User: The target is a hemerythrin HHE cation binding domain-containing protein from Sphingomonas, possibly a single domain of it: MDNDRDELTKLIEQALGLADERQLNLVSIKLEEARIAMIAEPGPSGTLARLEDIVRALPIPVRLRSVSGGNVVTLHAPTSVEHLLSDHAALDARRKALLALVEGPPNAAEAERQLNDFDLLIEAHRATERRCVYGPLLARGVDADLTLERSLTSLVGEMETDWDSYLHQWDRDRIENNWFDFAVATHFILARAAERMRLEEKVIYPVCFLSGLIRLRESAG

The starting design is a 67-residue minibinder: DQLDEALDKIDELIDKVDDGDNKDAKAFLKILKFAVKIFKEEGGGDPKKTEWMSEEVSEAIDYLKDK

A model of the two together, with the target as the first chain:
């Protein structure tokens, strides 16, 4: 099974090389989409199931608490792995819809609507991550390694800058007059968004949960 | 000790990753290293939790090596 995935990945990479050499841009986009799909599996449900097995064997997760003058105040947890993965699932659904749109006939009005919807979701998700994941990692400052601090700052800043630049470049008039270039740019930014979400699911969220920075599930209360 | 081995492997991968080819993977390796250091300072007293953390870190390392 793993050998079959490796072989398929190699074939896709070979085909990408040929498509790039021949300047077959839409073919290159489709092959890159296939490569990203290979990386994305298994999805968020696999991560949550793995972490649930760990929780079953551990004490009840510690709630986050506000520090206020020595009094313990129970607050809603700012986020959880479940919430973050739910955001990723919602963003994935919109990513797939937007990719399907740009592969069809030109429709700038619908593209504008879908981009605005995606922007609202990703802005809310990024705000949650800054507050609950990346901010706490930076604030812990347990490592004086400036390279690590710069990498965290760069990762957060690049995500926001790349998306914001893409949105400013692609207003409705530009989309209407440059549909093919819009489709190419959209494939690249959304492939990058998908890759980043997979890295967060596989690397950051599990380790942040095990380190106690975030909870596994939202509290009902 | 298990986490020290994981940190060494993370450092090896950081040195091998080309900044120009996959800067997201390199950034995530550095973030993973930082999170492991936090875990060792704050929660490394429970052997079972340490074992699970080591397993998660190993899976993350394997995923990032394919980048």
């Amino acid at each position: 099974m793993d050998n079959d995935r490796d072989e398929l990945t190699k074939l896709i990479e070979q085909a990408l090389g040929l498509a790039d050499e021949r300047q077959l841009n839409l073919v290159s986009i489709k092959l890159e989409e296939a490569r990203i799909a290979m990386i994305a599996e298994p999805g968020p449900s696999g991560t949550l199931a793995r972490l649930e097995d760990i929780v079953r064997a551990l004490p009840i997760p510690v709630r986050l608490r506000s520090v206020s003058g020595g009094n313990v105040v129970t607050l809603h947890a700012p986020t959880s792995v479940e919430h973050l993965l739910s955001d990723h699932a919602a963003l994935d659904a919109r990513r797939k819809a937007l990719l399907a749109l740009v592969e069809g006939p030109p429709n700038a009005a619908e593209a504008e609507r879908q981009l605005n919807d995606f922007d609202l979701l990703i802005e809310a998700h990024r705000a949650t991550e800054r507050r609950c994941v990346y901010g706490p990692l930076l604030a812990r400052g347990v490592d004086a390694d400036l390279t690590l601090e710069r990498s965290l700052t760069s990762l957060v800043g690049e995500m926001e800058t790349d998306w914001d630049s893409y949105l400013h470049q692609w207003d409705r008039d530009r989309i209407e007059n440059n549909w093919f270039d819009f489709a190419v740019a959209t494939h690249f930014i959304l492939a990058r968004a998908a890759e980043r979400m997979r890295l967060e699911e596989k690397v950051i969220y599990p380790v942040c949960f095990l380190s106690g920075l975030i909870r596994l599930r939202e509290s009902a209360g | 000790d298990q986490l020290d081995e994981a940190l060494d492997k993370i450092d090896e991968l950081i040195d091998k990753v080309d900044d120009g080819d996959n800067k997201d993977a390199k950034a995530f390796l550095k973030i993973l290293k930082f999170a492991v250091k936090i875990f060792k300072e704050e929660g490394g007293g429970d052997p079972k939790k340490t074992e699970w953390m080591s397993e998660e870190v190993s899976e993350a390392i394997d995923y990032l090596k394919d980048k």

Where does it sit?

Expert: Its second and third helices lie against a mostly helical site. Binder F28, I31, L32, F34 and A35 cover a nonpolar patch that includes target L137, L152, L199, V203, I204 and V207. On helix 3, binder W52 meets target I54 and A57, while binder Y63 meets target L199 and K202. Target R50, R140, R192, E195 and R196 supply salt bridges. All structures and binding effects here are inferred by computation, not observed in experiments.

User: Call the best design so far the template. What happens in the first round, with A27D and K30I?

Expert: Predicted binding is stronger, and both replacements enter the template. Neither original helix 2 residue has a steady partner on the target. Now I30 rests against target L148, and D27 grazes target L155. A close approach between binder K23 and target R192, both positive, also disappears. Added nonpolar contact and reduced repulsion could both help, but the replacements' effects cannot be separated.

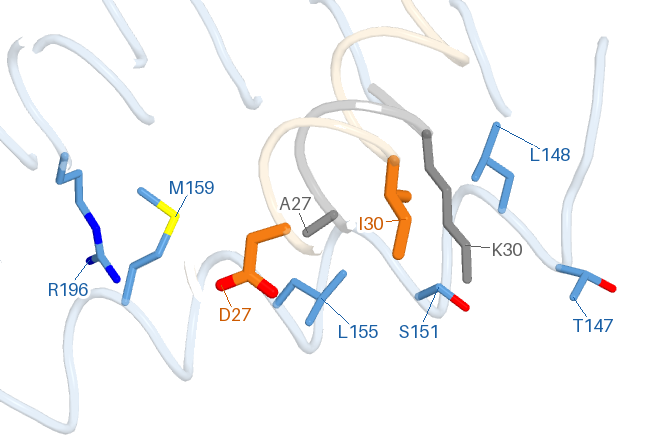
A27D and K30I near target L148, S151 and L155, with old side chains gray, new ones orange and target residues blue. Each close-up shows one of several predicted models, with close polar atoms joined by dashes; the discussion ignores those that don't recur across predictions.

User: What about Y63M, in helix 3?

Expert: The modelled interaction gets much weaker. Tyrosine lies against target R198, L199 and K202, whereas the methionine variant cannot be placed reliably. A flat ring may cover the leucine and the carbon stems of those charged residues better than a flexible chain does.

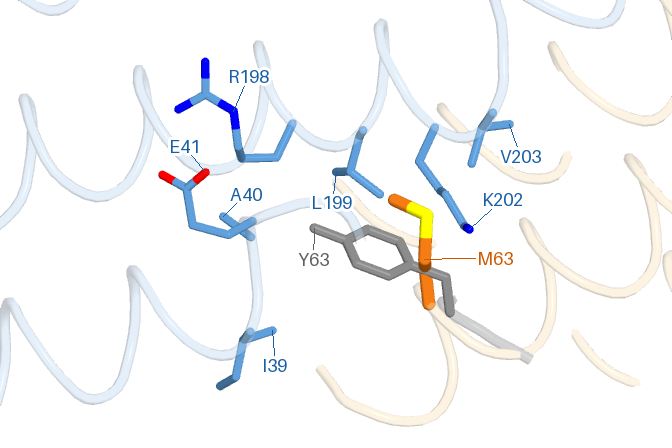
Y63M overlaid on the template's pose, beside target R198, L199 and K202.

User: And L32K together with K67T?

Expert: Predicted binding is far weaker, with no dependable arrangement of the complex. In the template, L32 on helix 2 touches target V203 and V207, and the terminal K67 pairs with target E195. Putting a charge against valines is plausibly costly, though losing the salt bridge may matter too.

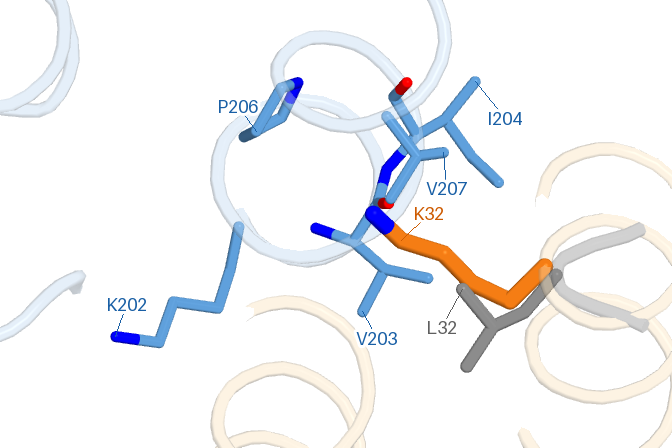
L32K superimposed on the template's pose, near target V203 and V207.

User: How does K37Y fare?

Expert: It weakens the modelled interaction. Neither lysine nor tyrosine at this helix 2 position holds a steady target contact, so nothing local explains the result. Elsewhere, binder D24 loses its salt bridge to target R196, which may contribute.

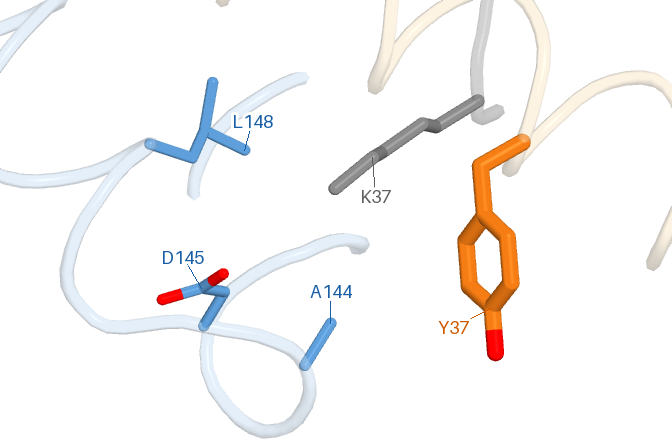
K37Y with target A144, D145 and L148.

User: Suppose a round combines F34Y and E59H.

Expert: Predicted binding is about the same, so neither is kept. On helix 2, Y34 preserves phenylalanine's contacts with target D145 and L148 and adds a hydrogen bond to D145. On helix 3, position 59 trades a salt bridge with target K202 for a hydrogen bond to target R50. Other contacts appear, including binder K37 with target D143, but gains and losses may cancel.

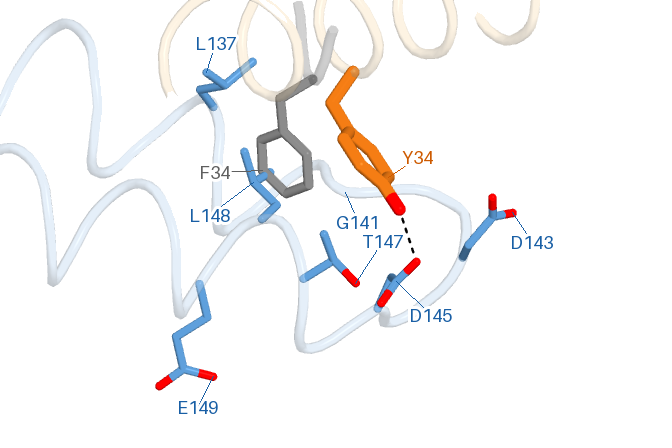
F34Y among target L137, D145 and L148.

User: What do F39L and K67E do?

Expert: They make the modelled interaction much weaker, leaving the binder's placement uncertain. F39, on helix 2, normally touches target S211, and leucine offers less surface. K67E turns the positive partner of target E195 into a like charge. Either change could be responsible.

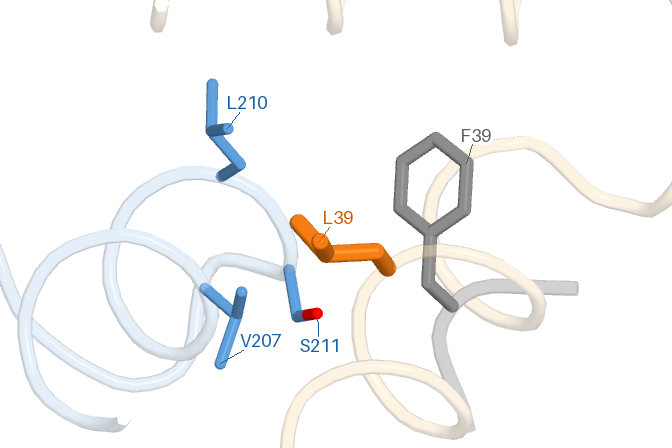
F39L drawn on the template's pose, with target V207, L210 and S211.

User: What about A35I, in helix 2?

Expert: Predicted binding is much stronger, and I35 joins the template. Alanine reaches only target V207; isoleucine keeps that contact and extends to target L137 and I204. The larger, branched side chain probably fills nonpolar space that a methyl group leaves empty. Meanwhile, binder I38 gains target G141, and binder W52 exchanges target A57 for L210.

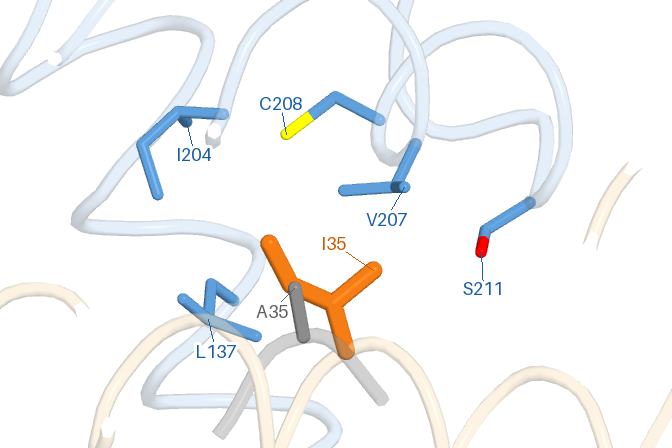
A35I amid target L137, I204 and V207.

User: Does F28Y change anything?

Expert: The modelled interaction is essentially unchanged, and F28 stays. This helix 2 ring lies among target L155, R196, L199, E200 and I204. Tyrosine retains the leucine and isoleucine contacts and hydrogen-bonds to R196, but no longer rests against E200. The hydroxyl seems tolerated without adding a net benefit.

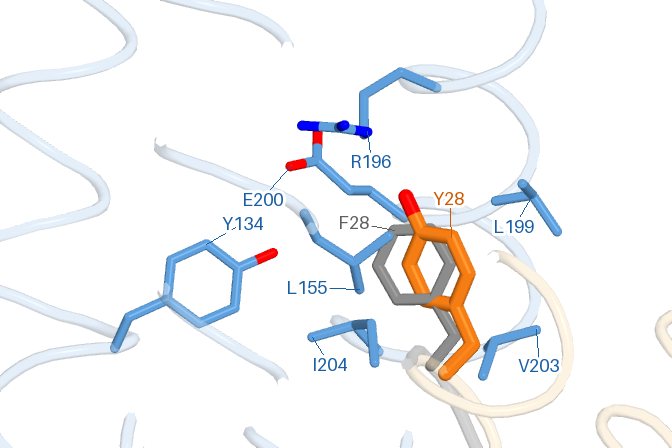
F28Y surrounded by target L155, R196, L199 and I204.

User: How about I31F with M53Y?

Expert: Predicted binding becomes far weaker, and no trustworthy pose emerges. In the template, I31 on helix 2 meets target L152 and I204, while M53 on helix 3 meets target V207 and L210. Rigid rings may fit poorly in one or both places, but this round cannot say which.

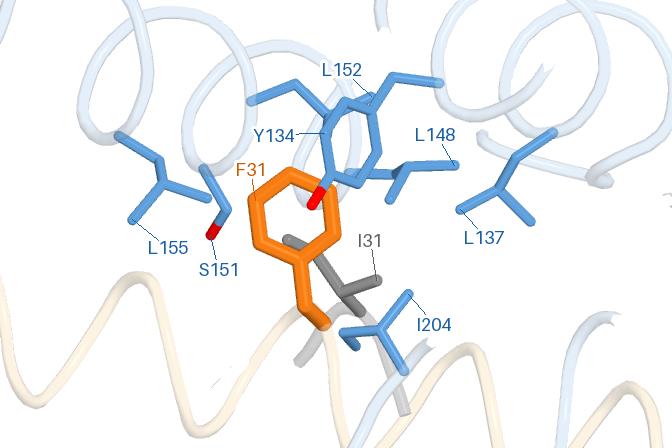
I31F overlaid on the template's pose, near target Y134, L152 and I204.

User: And F28R?

Expert: The modelled interaction gets much weaker. The variant has no reliable placement to compare with phenylalanine's contacts at target L155, L199 and I204. Since tyrosine is tolerated, the likely problem is losing the ring while bringing a positive charge into a largely nonpolar spot beside target R196.

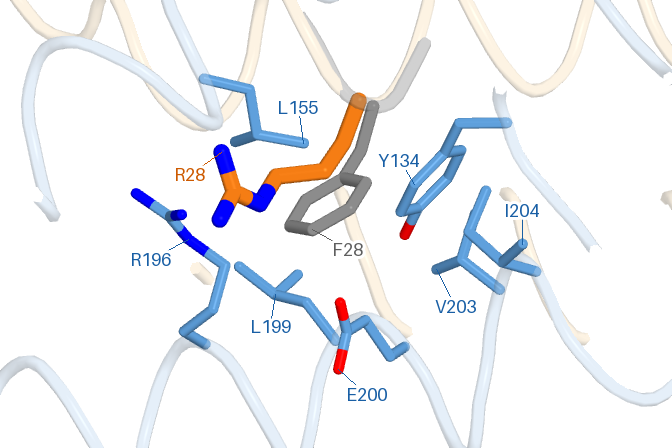
F28R set on the template's pose, with target L155, R196, L199 and E200.

User: What comes of D24T plus I31Y, both in helix 2?

Expert: Predicted binding is weaker. D24 forms a salt bridge with target R196, despite lying near the negative target E158; threonine only brushes target E158 and L199. Y31 keeps isoleucine's contacts with target L152 and I204 and adds Y134, L137 and C208. Among other shifts, binder K23 loses its pairing with target E158. Lost charge pairs or crowding may outweigh the wider contact. Since a ring at 31 can still be placed, suspicion in the I31F round leans toward M53Y, without proof.

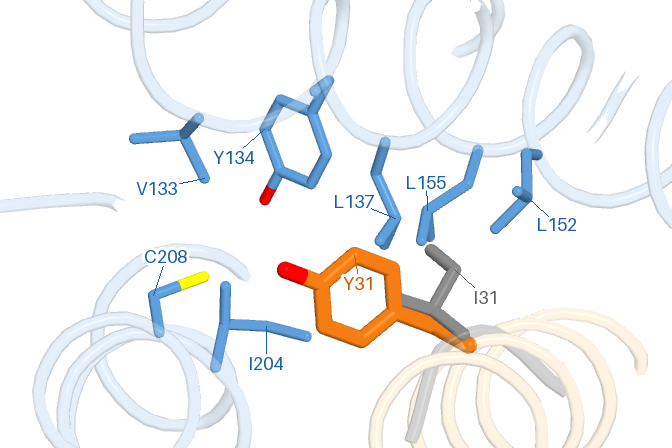
I31Y among target Y134, L137, L152, I204 and C208.

User: What if the replacement is E42D?

Expert: The modelled interaction holds about level, and the template keeps E42. Both acids form a salt bridge from helix 2 to target R140, whose long, flexible side chain presumably accommodates the shorter partner.

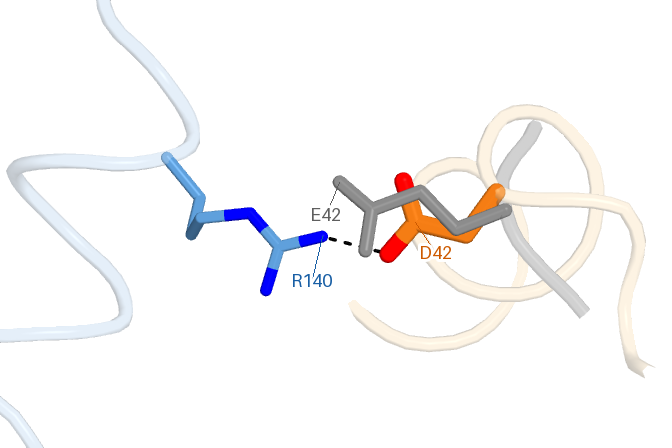
E42D beside target R140.

User: How does Y63F compare with the template?

Expert: Predicted binding is much the same, so Y63 remains. Phenylalanine still lies against target L199 and K202, though the contact with R198 drops out. Taken with Y63M, this suggests that the ring matters much more than its hydroxyl.

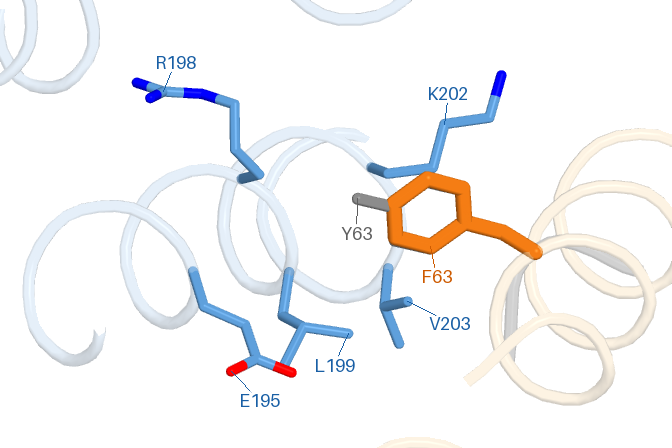
Y63F next to target R198, L199 and K202.

User: And L64I, in the binder's helix 3?

Expert: The modelled interaction gets stronger, and I64 is carried forward. Leucine touches target V203, while isoleucine touches both L199 and V203. The two side chains are the same size, so branching closer to the backbone apparently suits this surface. Binder D24 also gains a salt bridge to target R192, while binder I38 loses target G141.

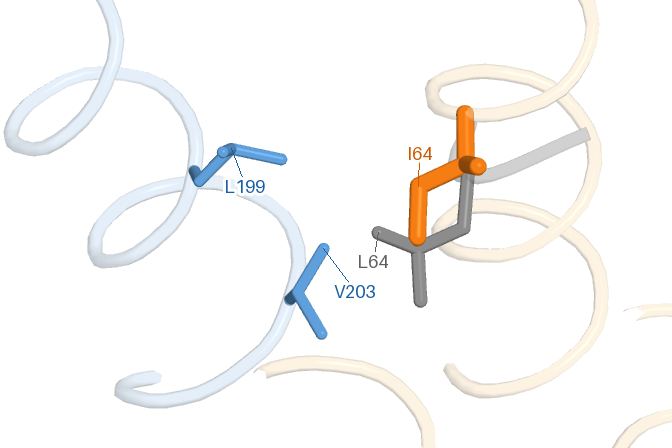
Binder L64I with target L199 and V203.

User: What about K48I and A60Y, both in helix 3?

Expert: Predicted binding is far weaker, and the complex has no well-defined pose. K48 has no steady target partner, whereas A60 sits directly against target V203. Crowding by tyrosine is a plausible cause, although an effect of K48I cannot be excluded.

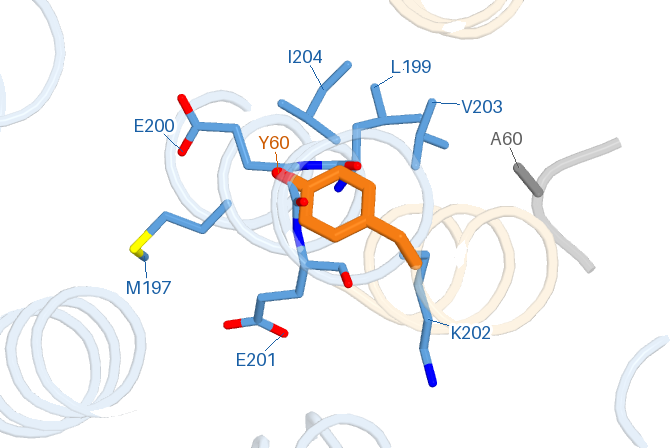
A60Y superimposed on the template's pose, near target L199, K202 and V203.

User: What happens when E42D comes with Y63N?

Expert: The modelled interaction gets much weaker. Without a credible placement, neither the salt bridge to target R140 nor the contacts with target R198, L199 and K202 can be confirmed. E42D alone is neutral on the preceding template, which points to Y63N. Small, polar asparagine, like methionine, lacks the ring this position appears to need.

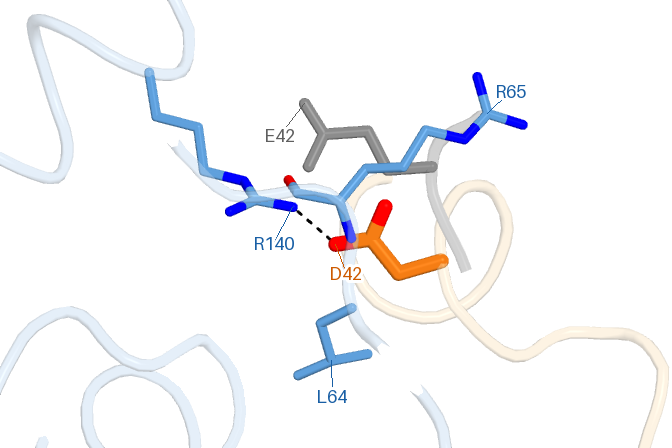
E42D with target L64, R65 and R140.

User: What does W52A do?

Expert: It leaves predicted binding far weaker. Tryptophan reaches from helix 3 to target I54 and A57, but alanine makes no lasting contact. The binder shifts, and its Y63 loses target R198, suggesting that the large ring helps hold the whole helix in position.

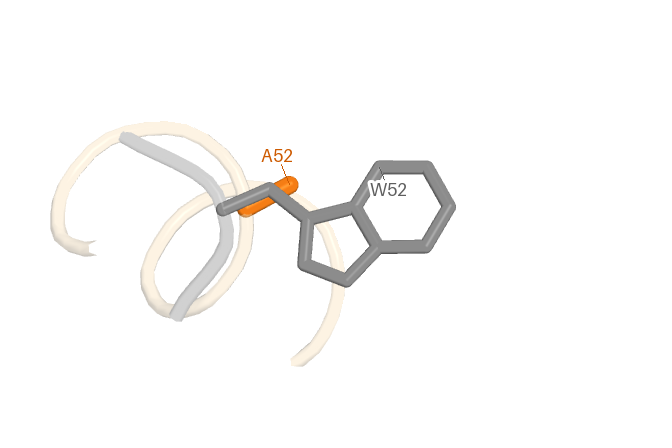
W52A with the earlier binder overlaid on the new pose and no target residue near enough to draw.

User: And K49L, in the same helix?

Expert: The modelled interaction hardly changes, so K49 is retained. Lysine touches target L58, while leucine touches target L64 instead. Exchanging one leucine partner for another seems to offer little.

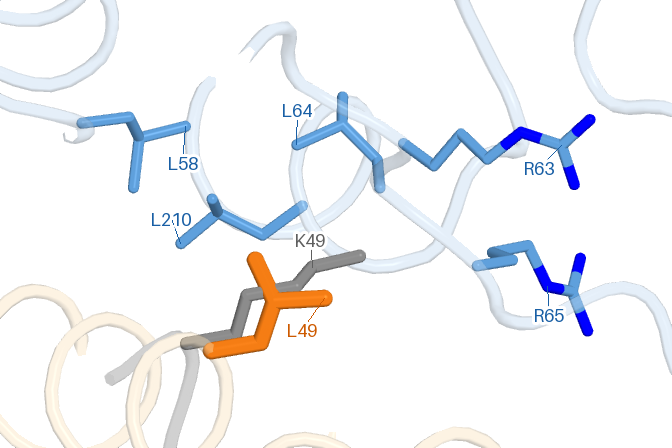
K49L near target L58 and L64.

User: Which design comes out best overall?

Expert: The one carrying A27D, K30I, A35I and L64I, with predicted binding much stronger than at the start: DQLDEALDKIDELIDKVDDGDNKDAKDFLIILKFIVKIFKEEGGGDPKKTEWMSEEVSEAIDYIKDK

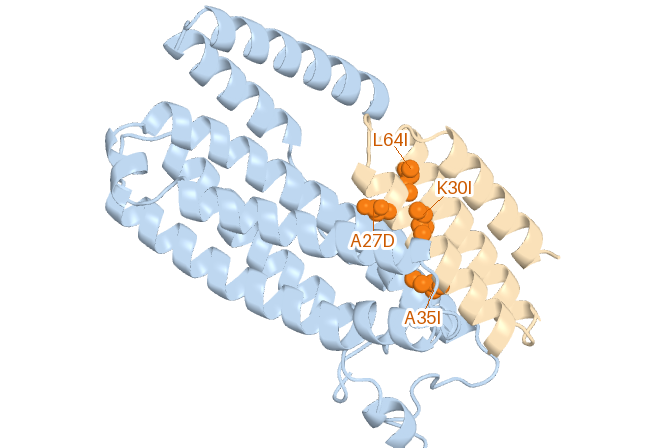
The whole final complex, with the target pale blue, the binder pale orange and side chains that differ from the start as orange spheres.

User: So what does this target want from a binder?

Expert: The predictions favor a closely fitted nonpolar face across two helices. The clearest gains come from isoleucine at binder 35, against target L137, I204 and V207, and at binder 64, against target L199 and V203. They also favor phenylalanine or tyrosine at binder 28 and 63, and tryptophan at 52. Binder I31, L32, F39, M53 and the small A60 look worth preserving, though that evidence comes from paired replacements.

Around this face, binder D27 and I30 are favored as a pair. In the final model, D27 hydrogen-bonds to target S151 and S154, and I30 touches target T147 and S151. Acids at binder 24, 42 and 56 meet target R192, R140 and R50, respectively, with either acid serving at 42.

The predictions argue against removing the rings at binder 28, 52 or 63 and, less certainly, against a charge at 32 or bulk at 60. Extra hydroxyls at 28 and 34 bring no evident gain, so a new contact alone is no reason to expect stronger binding.